Mutational analysis of a nanobody designed against a homeodomain-like protein

The starting design was a 125-residue nanobody directed at a homeodomain-like protein from Blyttiomyces helicus. All structures and binding outcomes were computed, not measured. Numbering runs sequentially along each chain.

Target: MAIPEDTPLYDVLAPAEVQTCSALRIQPELYLHIKERVLSEVPKSRFKKVDTKKWFRIDVNKVGVLYDWFRFLGWIPSDDEWTLP

Starting nanobody: EVQLVESGGGLVQPGGSLRLSCAASGVTFSSYIMGWFRQAPGKGREFVATHLNLEYYGRTNYADSVKGRFTISRDNAGNSVYLQMNSLRAEDTAVYYCLFIALIVTRPPERNRYWGQGTQVTVSS

Computed backbone of the complex, before any changes:
């Protein structure tokens, strides 16, 4: 799905985020909502992929892909980090 | 390379105040998470306060145990974050750690997340 450059909030997305929205067939506004909600929780609690699937009224597979991507990007601390030092 | 340096810890009596500082060197980013965690002996790290900053959205969160007593803030340049700690209690005794997460998609993941080395806060009579 191509995402037009005049789409609302397009300018706040990195190119890789535009590609992700296109591949998952989600609008930038929905993507940003998921990003905001997940990243707001990152500093507050230890949560797992399955928890994030319960937070949104969309296809749980899409939420799971976004969770995996955010973890790959280093935006979600690992469980080991919550016990370090 | 990004480094975080915490300072401002110390010994204080119950009811007292301290102001912690966390200085980030090496980078300035427009999208990030910065915040404070604490760890008492024999326990895991506990969330204290954080600020999520996106270019279009900002949100500050506090642990319930510190709401109304602690305030997170940052300087104008965004390279330092502070934790003003008022009405301190014995249960606030811990090593306080600063966390920084760069919300960048083009960097290797190991270069997006940093913890400071910690500053000790002791609340005792």
């Amino acid at each position: 799905m191509a995402i037009p450059e005049d789409t609302p909030l397009y300018d706040v997305l990195a190119p890789a985020e535009v590609q992700t929205c296109s591949a998952l067939r989600i609008q930038p506004e929905l993507y940003l909502h998921i990003k905001e909600r997940v990243l707001s929780e990152v500093p507050k609690s230890r949560f797992k992929k399955v928890d994030t699937k319960k937070w949104f009224r969309i296809d749980v597979n899409k939420v799971g892909v976004l969770y995996d991507w955010f973890r790959f990007l280093g935006w979600i601390p690992s469980d080991d980090e919550w016990t370090l030092p | 390379e990004v480094q975080l340096v915490e300072s401002g810890g110390g010994l204080v009596q119950p009811g007292g105040s301290l102001r912690l500082s966390c200085a980030a060197s090496g980078v300035t980013f427009s999208s990030y998470i910065m915040g404070w965690f604490r760890q008492a002996p024999g326990k895991g790290r506990e969330f204290v306060a954080t600020h999520l900053n996106l270019e279009y959205y900002g949100r500050t969160n506090y642990a319930d145990s510190v709401k109304g007593r602690f305030t997170i803030s940052r300087d104008n340049a965004g390279n330092s974050v502070y934790l003003q700690m008022n009405s301190l209690r014995a249960e606030d005794t811990a090593v306080y750690y600063c966390l920084f997460i760069a919300l960048i998609v083009t960097r290797p993941p190991e270069r997006n997340r940093y913890w400071g080395q910690g500053t000790q806060v002791t609340v005792s009579s």

The nanobody's CDR2 lay against the helix bearing target Glu36 and Leu39, while CDR3 gathered around target Leu73 and Trp75. Its framework covered target Pro43, Lys44 and the C-terminal loop. Below, residues belong to the nanobody unless assigned to the target.

1. For the mutant with leucine in place of Ile33, predicted affinity stayed about level, and the start remained the running best. This CDR1 side chain kept target Pro43 but lost target Leu39 and Val42, suggesting that those contacts were dispensable.

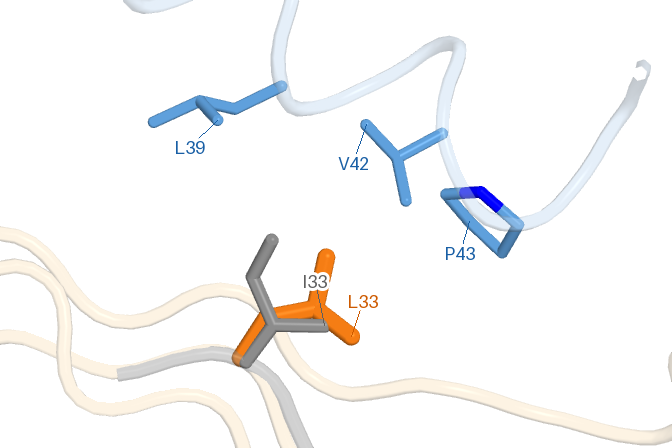
Leucine (orange) in place of Ile33 (gray), with target Leu39, Val42 and Pro43 (blue). The close-ups each come from a single predicted structure, whose polar contacts are dashed; a bond that most other predictions lack is treated as absent in the text.

2. With valine in place of Ile33, arginine in place of Tyr57 and proline in place of Val105, modelled binding suffered. Arg57 formed a salt bridge with target Glu36 and Pro105 added target Ala14, but Val33 lost nearly all its packing, which may have outweighed both gains.

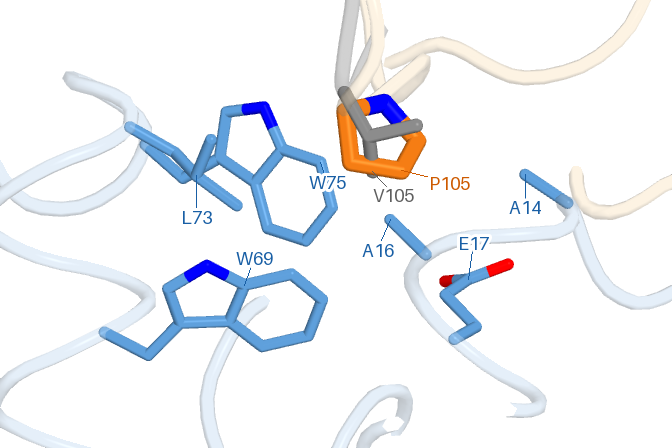
Proline in place of Val105, with target Ala14, Trp69 and Trp75.

3. According to the model, arginine in place of Tyr57, tryptophan in place of Ile101 and valine in place of Leu103 increased binding. Arg57 paired with target Glu36, position 101 exchanged target Trp75 and Pro77 for Val42, and Val103 retained target Leu39 and Trp75. All were carried forward, their separate contributions unresolved.

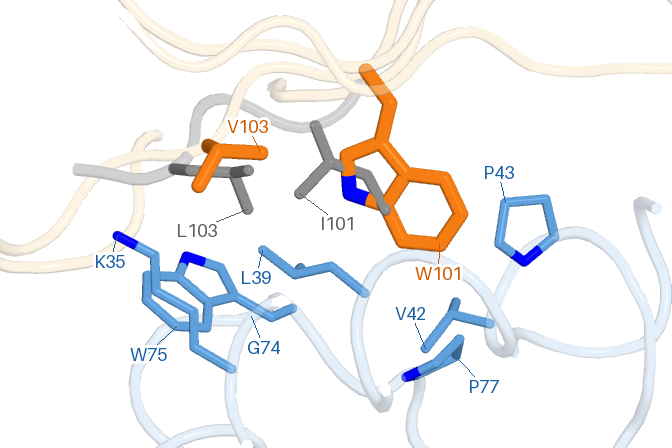
Tryptophan in place of Ile101 and valine in place of Leu103, with target Leu39, Val42 and Trp75.

4. For glycine in place of Tyr56, phenylalanine in place of Arg57 and valine in place of Ile104, predicted affinity fell steeply below the running best. Target Glu36 lost a hydrogen bond and a salt bridge, and position 56 lost its packing. Val104 preserved a backbone hydrogen bond to target Trp75, making CDR2 the likelier cause.

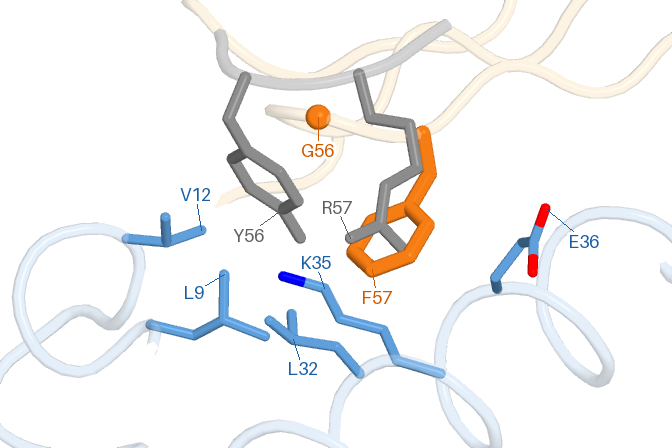
Glycine in place of Tyr56 and phenylalanine in place of Arg57, with target Leu32 and Glu36.

5. With methionine in place of Arg113, computed binding suffered. Arginine had only grazed the loop around target Trp75, whereas methionine rested on target Leu84. Leu52 lost target Leu39, but the contacts offered no clear explanation.

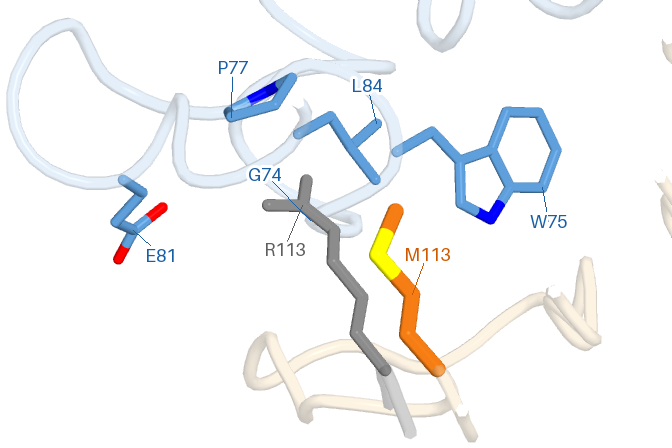
Methionine in place of Arg113, with target Trp75, Glu81 and Leu84.

6. In the model, leucine in place of Ile33, asparagine in place of Arg57 and valine in place of Ile104 decreased binding. Positions 33 and 104 kept their contacts. The cost probably arose at target Glu36, where a neutral hydrogen bond replaced the salt bridge and Tyr56 lost its own bond.

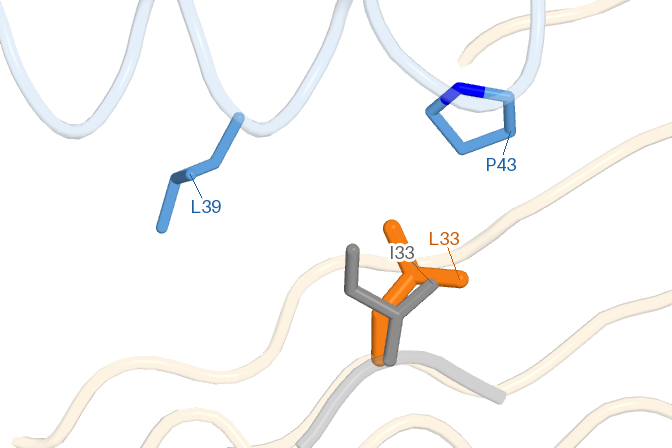
Leucine in place of Ile33, with target Leu39 and Pro43.

7. For asparagine in place of Arg57 alone, predicted affinity fell. The short amide scarcely reached target Glu36, implying that arginine's length and charge mattered.

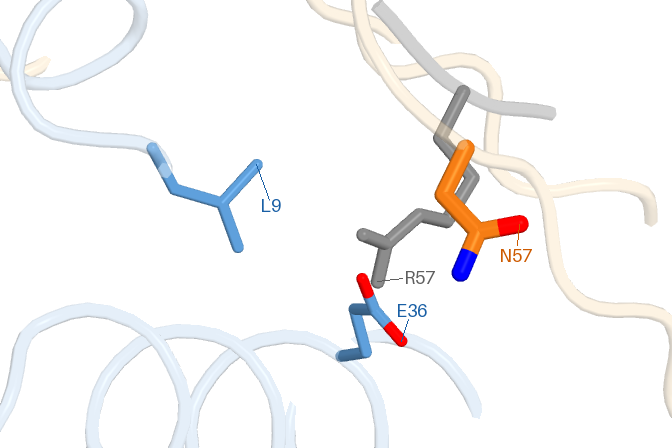
Asparagine in place of Arg57, with target Leu9 and Glu36.

8. With tryptophan in place of Arg57, modelled binding suffered severely. The ring lay against target Glu36 without balancing its charge. Tyr56 also lost its contacts with target Leu32 and Glu36, perhaps through crowding.

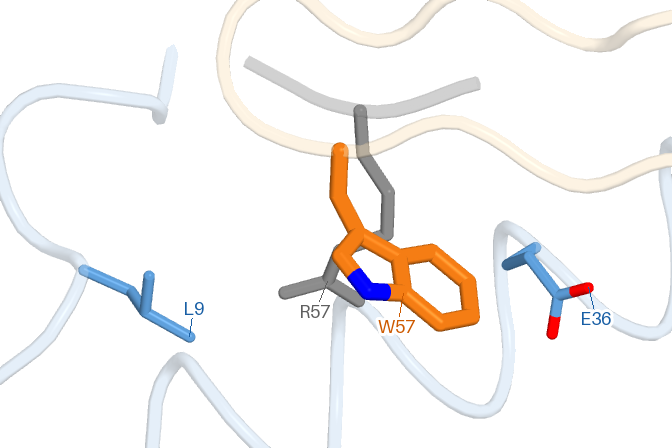
Tryptophan in place of Arg57, with target Leu9 and Glu36.

9. According to the model, aspartate in place of Ala102 greatly decreased binding. Alanine had made no lasting contact, and aspartate merely brushed target Trp75. A charge amid hydrophobic CDR3 residues may have been costly, and Tyr56 again lost its bond to target Glu36.

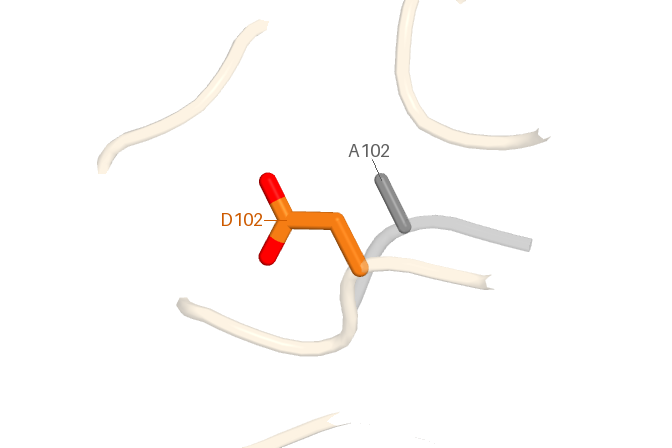
Aspartate in place of Ala102, with no target residue near enough to draw.

10. For proline in place of Arg57, arginine in place of Thr106 and serine in place of Arg113, predicted affinity fell sharply. Positions 106 and 113 remained peripheral. Likelier causes were the loss of Arg57's salt bridge and of framework hydrogen bonds to target Ser40 and Lys44.

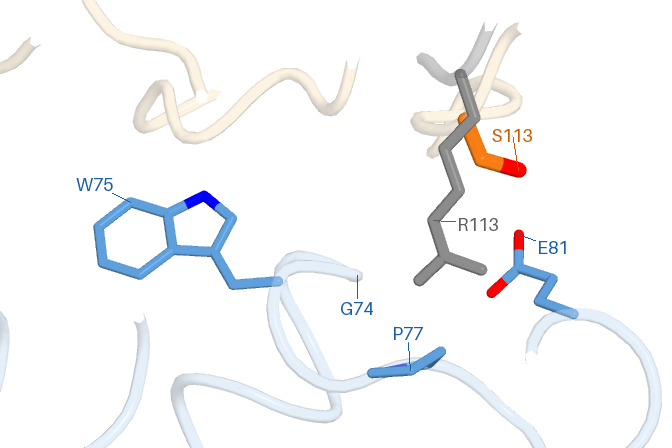
Serine in place of Arg113, with target Trp75, Pro77 and Glu81.

11. With proline in place of Glu55, computed binding improved, giving a new running best. Glutamate had lacked a stable partner, whereas proline took over target Val12 from Tyr56, which now met target Leu9. The nonpolar ring plausibly suited this hydrophobic patch and stiffened CDR2.

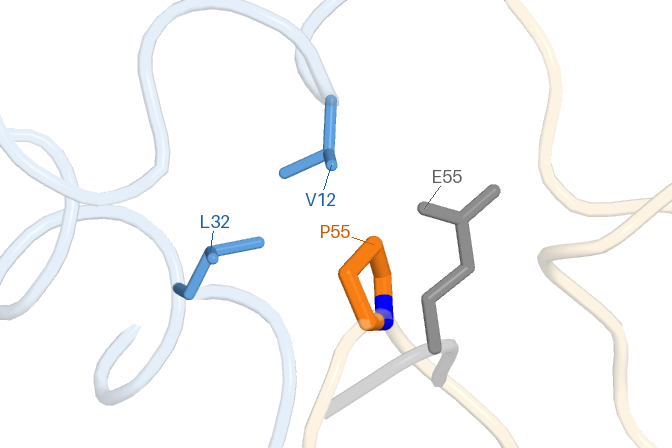
Proline in place of Glu55, the old binder overlaid on the new pose, with target Val12 and Leu32.

12. In the model, phenylalanine in place of Leu54, serine in place of Tyr56 and leucine in place of Ile104 decreased binding. Phe54 added target Leu39, and Leu104 kept the backbone bond. However, position 56 lost target Leu9 and Arg57 lost target Leu32 and His33, suggesting poorer CDR2 packing.

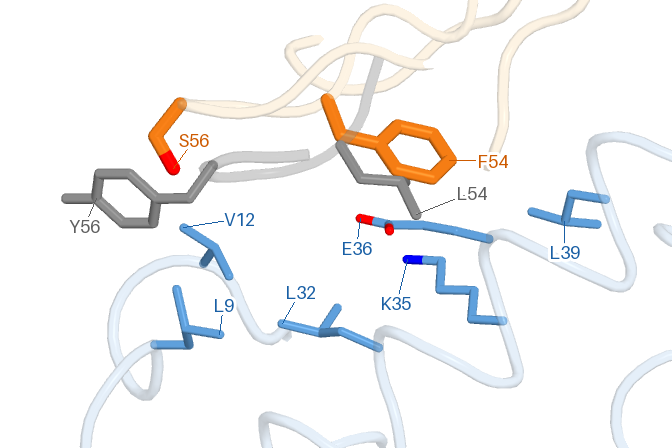
Phenylalanine in place of Leu54 and serine in place of Tyr56, with target Leu9, Val12 and Leu39.

13. For threonine in place of Leu54, lysine in place of Val103 and tryptophan in place of Val105, predicted affinity fell steeply. No reliable arrangement of the complex emerged. Both valines had touched target Trp75, where added charge or bulk may have been hard to accommodate.

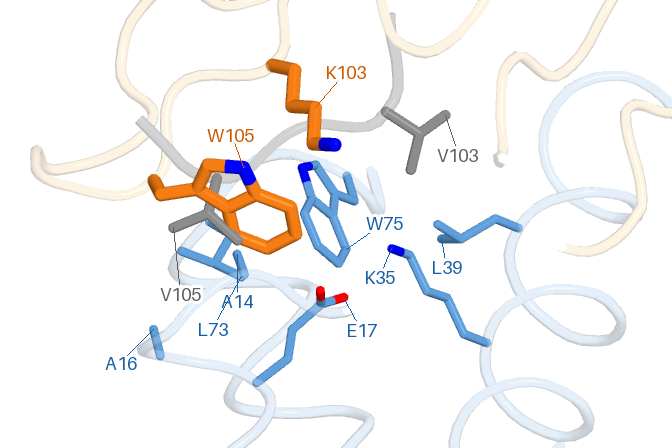
Tryptophan in place of Val105 and lysine in place of Val103, with target Leu39, Leu73 and Trp75.

14. With phenylalanine in place of Trp101, glycine in place of Pro109 and lysine in place of Arg111, modelled binding suffered greatly. Trp101 had contacted target Val42 and Trp75, Pro109 target Phe72 and Leu73, and Arg111 had paired with target Glu81. The mutant could not be placed with confidence, leaving the cause unresolved.

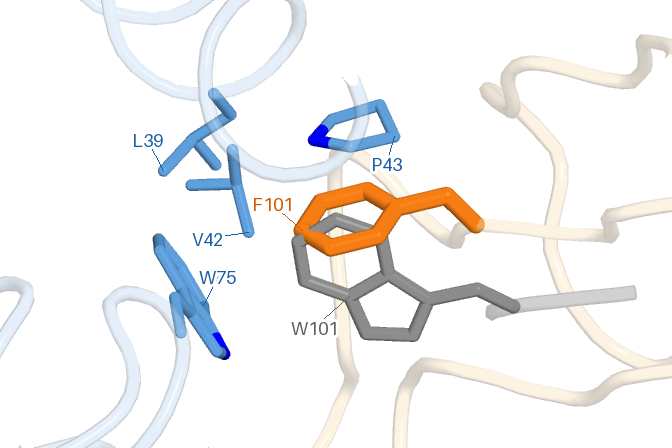
Phenylalanine in place of Trp101, with target Val42 and Trp75.

15. According to the model, asparagine in place of Tyr32, serine in place of Asn53 and proline in place of Val105 increased binding, and all were retained. Positions 32 and 53 made no persistent contact before or after. Pro105 kept valine's partners and added target Ala16 and Trp69, a plausible source of the gain, although it was never tested alone and had also appeared in mutant 2.

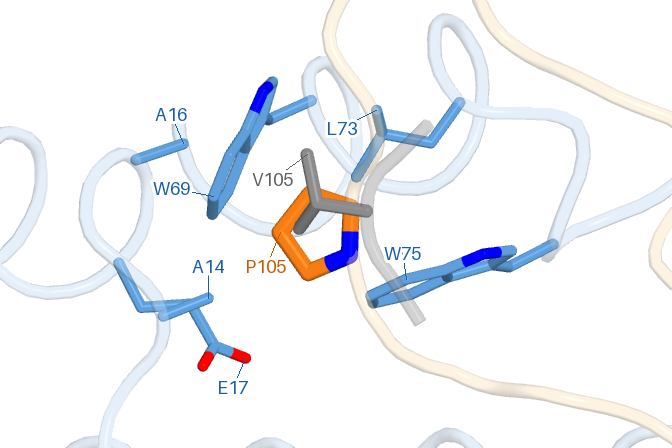
Proline in place of Val105, with target Ala16, Trp69 and Trp75.

16. For lysine in place of Leu52, predicted affinity fell sharply, with no dependable pose. Leucine had lain against target Glu36, so a nearby acid did not guarantee that a positive charge would fit. Arg57 and Arg59 already paired with that glutamate and may have repelled the lysine.

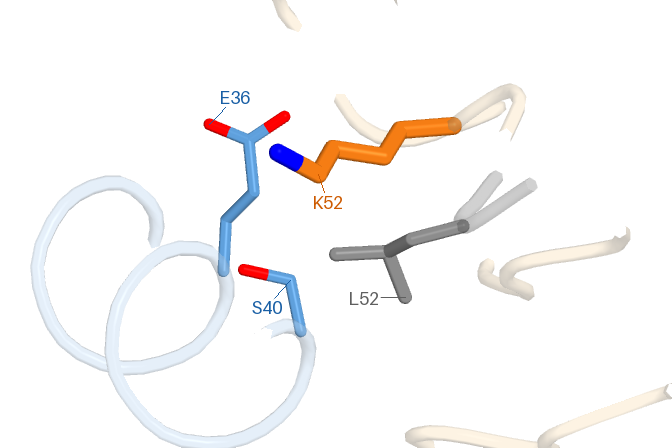
Lysine in place of Leu52, with target Glu36 and Ser40.

17. With threonine in place of Gly58, threonine in place of Asn112 and tyrosine in place of Arg113, computed binding suffered severely. Position 113 traded packing against target Leu84 for a hydrogen bond to the backbone of target Trp75, while the others remained marginal. These changes did not explain so large a loss.

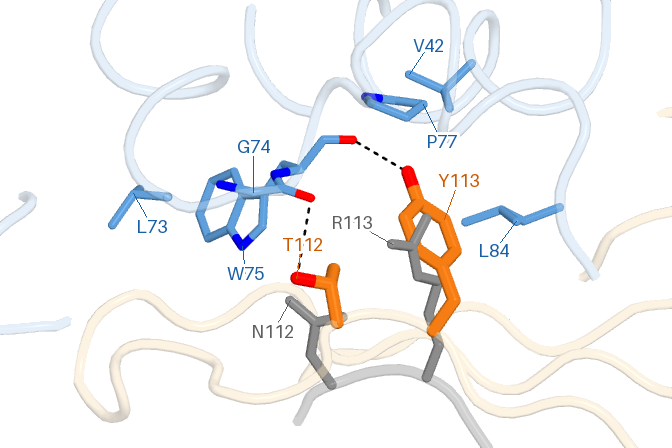
Tyrosine in place of Arg113 and threonine in place of Asn112, with target Gly74, Trp75 and Leu84.

18. In the model, glutamine in place of Arg59, tyrosine in place of Val103 and leucine in place of Pro109 greatly decreased binding and left the pose uncertain. Glutamine could not reproduce Arg59's salt bridge to target Glu36, and tyrosine may have overfilled valine's site beside target Leu39 and Trp75. Pro109 had made only glancing contact.

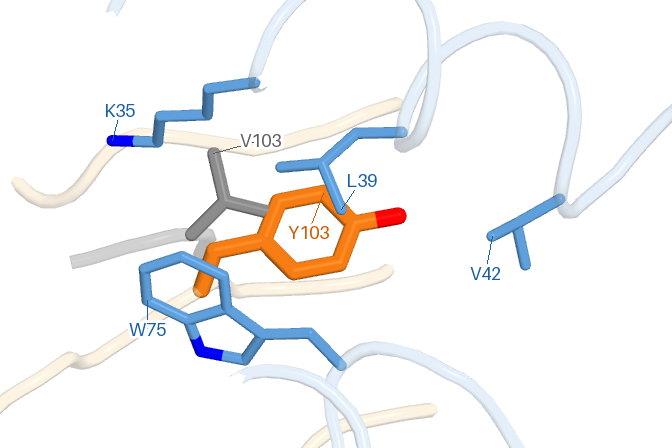
Tyrosine in place of Val103, with target Lys35, Leu39 and Trp75.

Mutant 15 was the best overall, with a confidently modelled interface and far better predicted binding than the start. It carried Asn32, Ser53, Pro55, Arg57, Trp101, Val103 and Pro105.

Final nanobody: EVQLVESGGGLVQPGGSLRLSCAASGVTFSSNIMGWFRQAPGKGREFVATHLSLPYRGRTNYADSVKGRFTISRDNAGNSVYLQMNSLRAEDTAVYYCLFWAVIPTRPPERNRYWGQGTQVTVSS

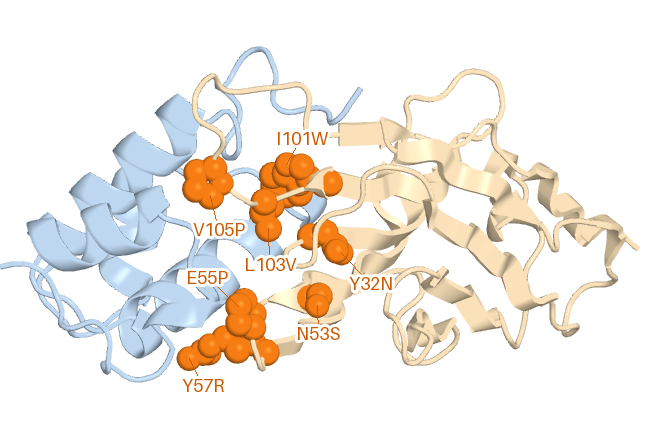
The final complex, with the target pale blue, the nanobody pale orange and mutated side chains as orange spheres.

The predictions favored a CDR2 that met target Glu36 with arginines at 57 and 59, the evidence being firmest at 57. Around them, they favored leucine at 52, proline at 55 against target Val12 and, less certainly, tyrosine at 56. In CDR3 the preferred surface was nonpolar, with tryptophan at 101 and compact valine and proline at 103 and 105 surrounding target Trp75, although these were only tested in combinations. Framework Phe37, Phe47 and Trp115, never varied, covered target Pro43 and Leu84. The predictions disfavored neutral residues at 57, lysine at 52, aspartate at 102, methionine in place of Arg113 and, more tentatively, charge at 103 or large aromatic rings at 103 and 105.